A binder for RpfC, a sensory/regulatory protein from Fuerstiella marisgermanici, faces a mixed surface. The site spans helices and loops, with hydrocarbon side chains lying close to charged ones, so the problem is to cover the former without stripping water from polar groups that then find no partner.

Target sequence: MGDSNKQVRLINRLRDKGPIRVLVADDEPVIRRIVCVFLKEIGYPTTEVETGLELIDAVANHNHDLILTNVEMPGINGLDAVARVRKQELLTGTRTPIIVMSSSYDRSLCMEAGADDFIRKPIVAERLFETIDRVLT

Starting minibinder, 69 residues: MLSLEEKIKLIEKTLKEFGEEYKEAVEQVKEEMKKNPDISFEELKEKVPAPEDEYSETFWLYTKIIMNM

Modelled complex:
């Protein structure tokens, strides 16, 4: 009962911030679809990429308000990609919120790379929404 | 559209992240899909008992998504 009201208030708060353009980077199509299903519920448009290089390219060519990235991806892994994004952002004076999704890496390594927060897989909607709300505040 | 074999591999790879309490449910999902490749999600969920905890709804959402891939 209380959890339902808390989740409704959270979803409404997130919808009021939107639409937030989200870049989703993960080489696993199931994970991308799960995340995109949840983001659609709060009205956030998504761009999907499958590799660290594609992530870096997407950031360089388009504006996004939030980045959700996996760690283990083909080519440049997600933590290296995060570090490269942060280096570029020092040059432009910007800082895009970055959340790392992982099943195998610990939180401290993700934060050291420059992430703003971390979500352990499996991706649960309430935890995703709470993490996004924290990072966008 | 993924083949049954491809869906079974995704189930193993993806649903293992739900941990030991879901291990039996994962095996039964695979077994029911092998028995009846055309099984609906609703019928599958009825046949396979799974833990009723905070991850249960997400487990079934993952399963439903894989079945429809």
């Amino acid at each position: 009962m209380g959890d339902s009201n808390k989740q409704v208030r959270l979803i409404n708060r997130l919808r009021d911030k939107g639409p937030i353009r989200v870049l989703v980077a993960d080489d696993e199509p199931v994970i991308r679809r799960i995340v995109c299903v949840f983001l659609k519920e709060i009205g956030y448009p998504t761009t999907e990429v499958e590799t660290g290089l594609e992530l870096i390219d997407a950031v360089a060519n388009h504006n996004h308000d939030l980045i959700l990235t996996n760690v283990e991806m083909p080519g440049i892994n997600g933590l290296d990609a995060v570090a490269r994004v942060r280096k570029q952002e020092l040059l432009t004076g910007t800082r895009t919120p970055i959340i790392v999704m992982s099943s195998s890496y610990d939180r401290s390594l993700c934060m050291e790379a420059g992430a703003d927060d971390f979500i352990r897989k499996p991706i649960v909607a309430e935890r995703l929404f709470e993490t996004i709300d924290r990072v966008l505040t | 559209m993924l083949s049954l074999e491809e869906k079974i591999k995704l189930i193993e790879k993806t649903l293992k992240e739900f941990g030991e309490e879901y291990k039996e449910a994962v095996e039964q999902v695979k077994e029911e899909m092998k028995k009846n490749p055309d099984i609906s999600f609703e019928e599958l969920k009825e046949k396979v008992p799974a833990p009723e905890d905070e991850y249960s709804e997400t487990f079934w959402l993952y399963t439903k998504i894989i079945m429809n891939m």

All structures and binding outcomes here are predicted rather than measured. Each mutant is built on the best design so far, called the template, and compared with it.

## Mutant 1: L10A, F18Y

In the binder's helix 1, L10 rests on target V30 and F18 on target P122. Binding under these mutations is predicted to be severely impaired. Y18 still meets the proline, but A10 has no steady contact, so the shortened side chain is the likelier cause.

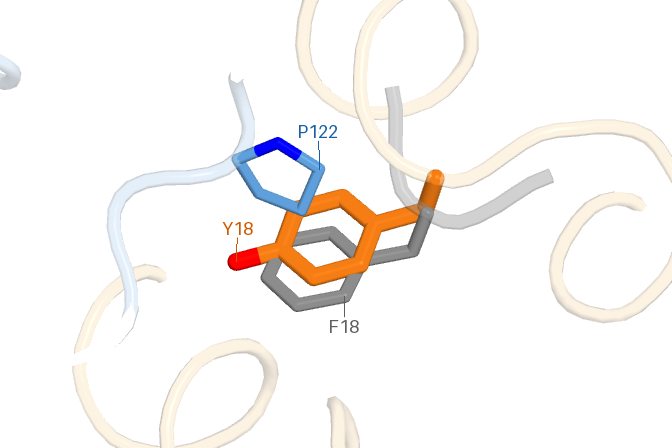
F18Y beside target P122, with the old side chain gray, the new one orange and target residues blue. The close-ups each come from a single predicted structure, whose polar contacts are dashed; only those that persist from model to model count as bonds in the text.

## Mutant 2: T14H, E17Q

Also in helix 1, T14 grazes target V30 and I31, and E17 lies against target P122. The computed call is favorable, and this mutant becomes the template. H14 settles against target E28, V30 and I31, hydrogen-bonding to the glutamate, while Q17 reaches target K121 and P122. Fuller coverage probably outweighs the loss of binder E54's salt bridge to target R127.

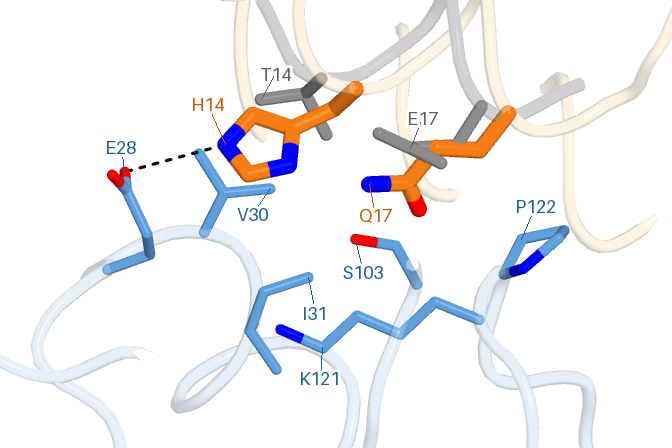
T14H and E17Q among target E28, V30, I31, K121 and P122.

## Mutant 3: H14K, Y55E

H14 holds the contacts just gained, and Y55 in helix 4 touches target V124 and hydrogen-bonds to target R127. Predicted affinity is far lower than the template's. K14 and E55 form salt bridges with target E28 and R127, respectively, but give up target I31 and V124. Charge pairs seem a poor exchange for this nonpolar contact.

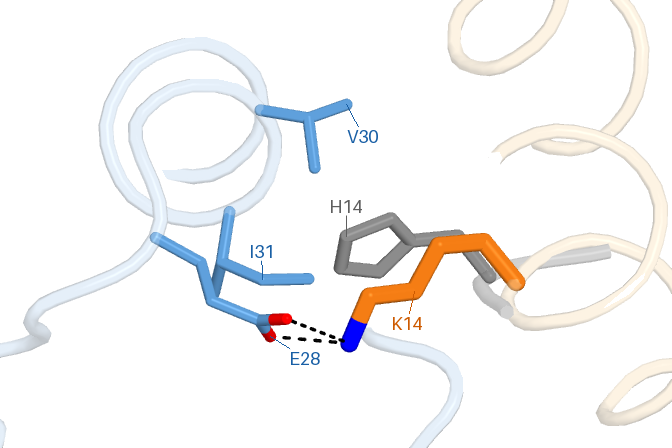
H14K beside target E28, V30 and I31.

## Mutant 4: K13F, Y55E, L61F, I66L

K13 in helix 1 pairs with target E28. In helix 4, Y55 meets target V124 and R127, L61 target I34 and F38, and I66 target V30. In the model, this set falls far behind the template. No reliable placement emerges, so contacts cannot explain the loss.

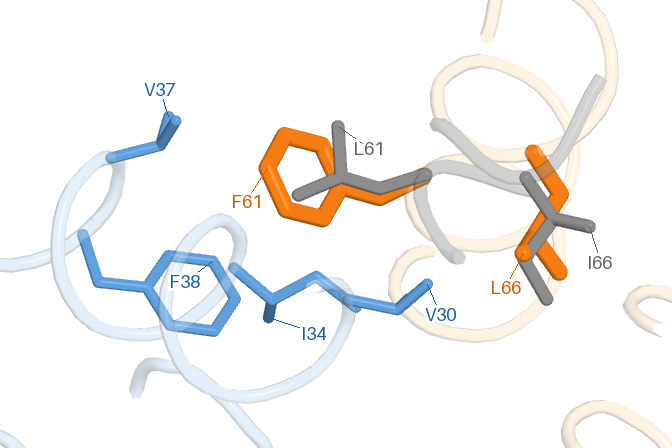
L61F and I66L with target V30, I34, V37 and F38.

## Mutant 5: Y62R, I65V, M69S

Y62 in helix 4 touches target I34 and P122 and hydrogen-bonds to the backbone of target I123. I65 lies on target R33 and I34, and the terminal M69 on target P29 and V30. Binding is expected to be greatly weakened. The binder's position becomes uncertain, though removing so much nonpolar surface is a plausible cause.

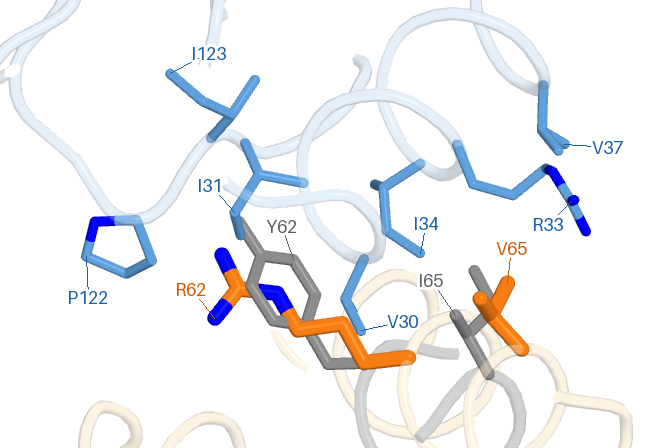
Y62R and I65V with target R33, I34, P122 and I123.

## Mutant 6: M1S, I8L, Y55I

Binder M1, at the chain's start, and I8, in helix 1, make no steady target contact; Y55 engages target V124 and R127. The prediction is favorable, and all three mutations are carried forward. I55 keeps the valine contact without the hydrogen bond to the arginine. S1 and L8 stay off the interface, so a compact aliphatic residue at 55 may explain the gain, though it is not tested alone.

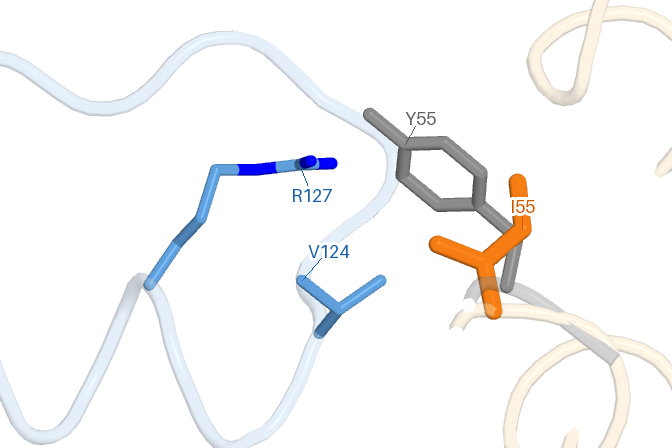
Y55I beside target V124 and R127.

## Mutant 7: L10T, F18D, Y62M, I66V

L10 and I66 touch target V30, and F18 touches target P122. Y62 now covers target V30, I31 and I34 while keeping its backbone bond. Modelled affinity drops far below the template's. T10 and V66 still reach the valine, but D18 loses steady contact and M62 retains only target I34. Binder H14 shifts from target E28 to the I123 backbone, apparently without making up for the two missing rings.

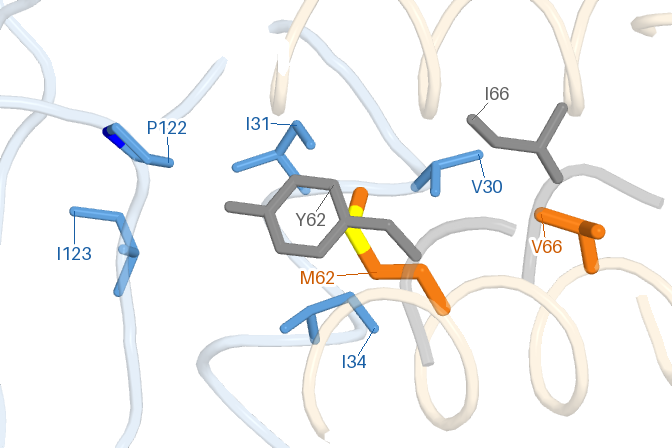
Y62M and I66V with target V30, I31, I34 and I123.

## Mutant 8: L61Q, Y62E

These helix 4 neighbors together cover target V30, I31, I34 and F38. The pair is predicted to underperform the template by a wide margin. Q61 keeps only target I34, E62 keeps only target V30, and binder T58 takes over the backbone bond while leaving target V124. Polar groups probably pay heavily for shedding water against this hydrocarbon surface.

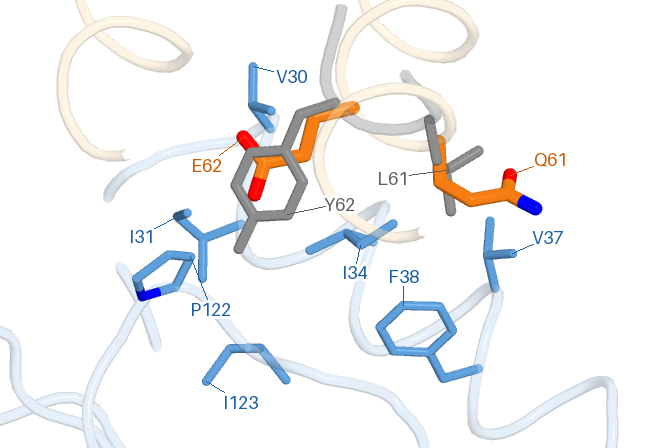
L61Q and Y62E with target V30, I34, F38 and I123.

## Mutant 9: L10D, F18Q, E54L, Y62S

L10 meets target V30, F18 meets target P122, and Y62 reaches from target V30, I31 and I34 to the I123 backbone. Loop residue E54 sits near the like-charged target E126. Computed binding is sharply impaired. Q18 stays on the proline, but D10 disengages, and L54 and S62 only brush the target. Any relief from repulsion seems small beside the lost packing.

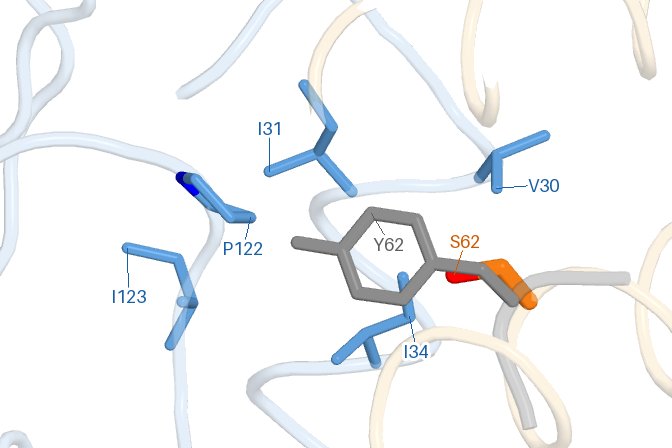
Y62S with target V30, I31, I34 and I123.

## Mutant 10: I55V, T58E, I66Q, M69I

Early in helix 4, I55 and T58 share target V124. At the far end, I66 touches target V30, and M69 target P29 and V30. The computed verdict is strongly unfavorable. These contacts all persist, and E58 adds a hydrogen bond to the backbone of target A125, so the contacts leave the result unexplained. Partly burying E58 and Q66 may be costly.

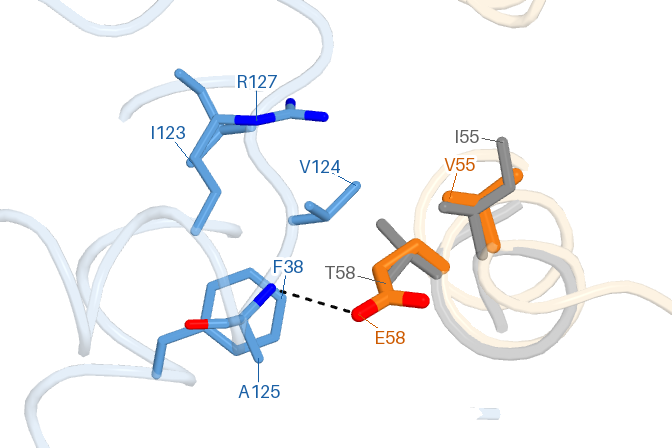
T58E and I55V near target V124, A125 and R127.

## Mutant 11: E52D, E57A, T58S, I65V

Loop residue E52 and helix 4 residue E57 have no steady target partner. T58 touches target V124, and I65 target R33 and I34. Predicted affinity is higher, making this the new template. S58 and V65 keep those contacts, and S58 hydrogen-bonds to the backbone of target A125. Binder F18 gains target V124, and binder L61 gains target V37. Smaller side chains may let the helices seat more closely, but no single mutation can be credited.

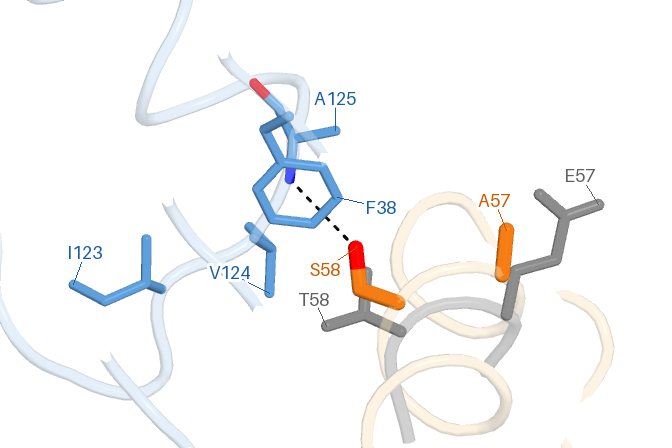
T58S and E57A with target F38, I123, V124 and A125.

## Mutant 12: L10F, E54M, Y62E

L10 touches target V30, and E54 grazes target E126. Y62 lies against target V30, I34 and I123, bonding to the last one's backbone. The modelled set ranks far below the template. F10 keeps its contact and M54 only skims the target, while E62 retains just target I34. Both binder 58 and 62 lose their bonds to the target backbone, again suggesting that glutamate cannot stand in for the tyrosine.

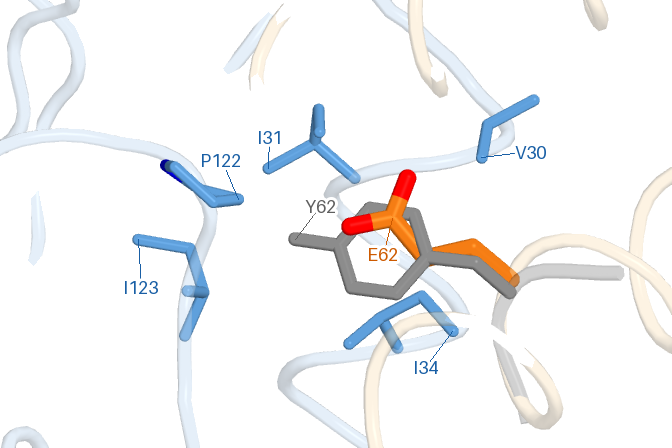
Y62E with target V30, I34 and I123.

## Mutant 13: H14Q, F18A, I55T, Y62F

H14 covers target V30 and I31, F18 target P122 and V124, and I55 target V124; Y62 bonds to target I123. Binding is predicted to suffer greatly. There is no dependable pose to interpret. Phenylalanine lacks tyrosine's hydroxyl, but the other three mutations could matter as much.

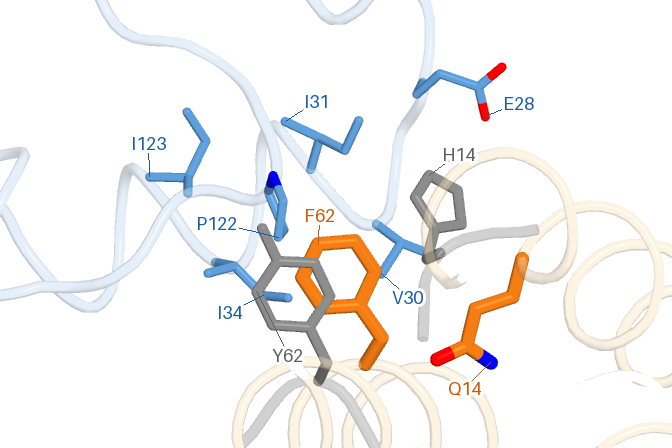
Y62F and H14Q with target E28, V30, I31 and I123.

## Mutant 14: H14F, Q17F, L61F, Y62F

H14 meets target V30 and I31, and Q17 target P122, while L61 and Y62 together cover target V30, I34, V37, F38 and I123. The model's call is strongly unfavorable. It cannot place the binder with confidence, so the cause is uncertain, though added hydrophobicity alone appears insufficient.

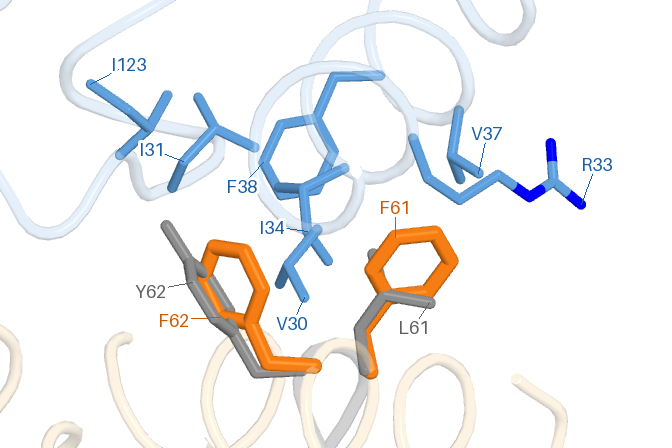
Y62F and L61F, laid onto the template's pose, with target V30, I34, V37, F38 and I123.

## Mutant 15: L10V, I55Y

L10 rests on target V30, and I55 on target V124. Expected affinity is lower than the template's. Y55 keeps its partner, but V10 hardly reaches target V30, and binder Y62 and M69 lose that residue too. Uncovering this valine is a likely cost.

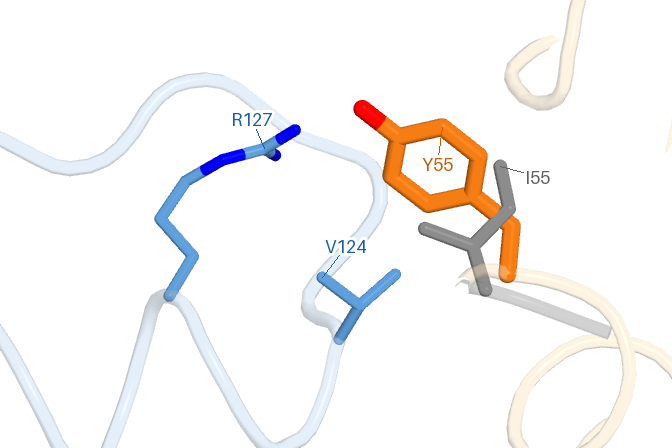
I55Y beside target V124 and R127.

## Mutant 16: K9E, K47R

Neither K9 in helix 1 nor K47 in helix 3 steadily contacts the target. In the prediction, this pair roughly matches the template, which is retained. E9 and R47 also stay off the interface, probably explaining why even a charge reversal matters little.

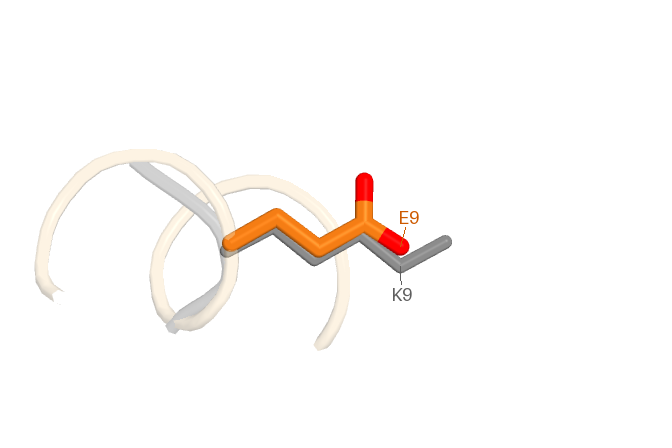
K9E, with no target residue near enough to draw.

## Mutant 17: L10K, Q17K, F18W, Y62L

L10 touches target V30, Q17 and F18 share target P122, and Y62 spans target V30, I34 and I123. Modelled binding is severely impaired. K10 gains a salt bridge to target E28, K17 hydrogen-bonds to target S103, and W18 keeps its predecessor's contacts. L62, however, loses target I123, and binder V65 leaves target I34. The new polar contacts apparently cannot repay these losses.

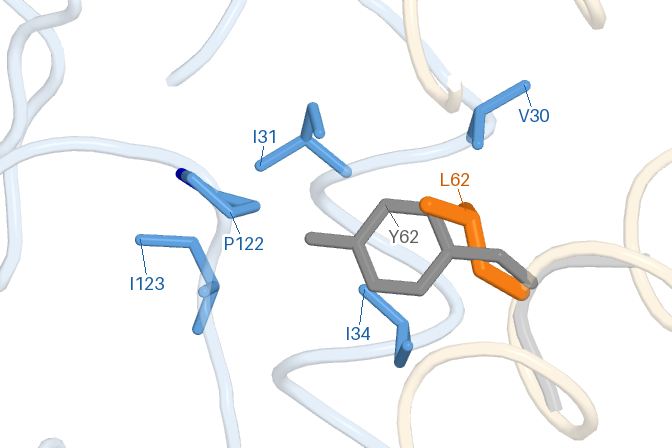
Y62L with target V30, I34 and I123.

## What the predictions favor

The best design is mutant 11, which also inherits the mutations of mutants 2 and 6. It is predicted to bind far better than the starting design, through a confidently modelled interface.

Final sequence: SLSLEEKLKLIEKHLKQFGEEYKEAVEQVKEEMKKNPDISFEELKEKVPAPDDEISASFWLYTKVIMNM

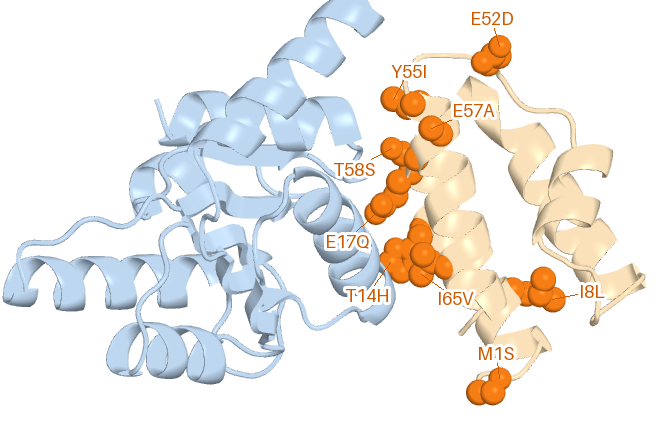
The final complex, with the target pale blue, the binder pale orange and side chains that differ from the start as orange spheres.

The predictions favor a closely fitted nonpolar face. Binder L10, H14, I66 and M69 surround target V30, while L61 and V65 cover target R33, I34, V37 and F38. Tyrosine at 62 combines packing with a hydrogen bond to the target I123 backbone. Every mutant replacing it fares far worse, although none changes it alone.

Along target P122 to A125, the favored combination is neutral Q17, aromatic F18, aliphatic I55 and a small hydrogen-bonding S58. Binder K13 supplies a salt bridge to target E28.

The predictions argue against shortening L10, placing charges at binder 10, 14, 18, 55, 58 or 62, and adding several phenylalanines at once, though each lesson comes from combined mutations. A new salt bridge or hydrogen bond seems worth little here if the surrounding packing is lost.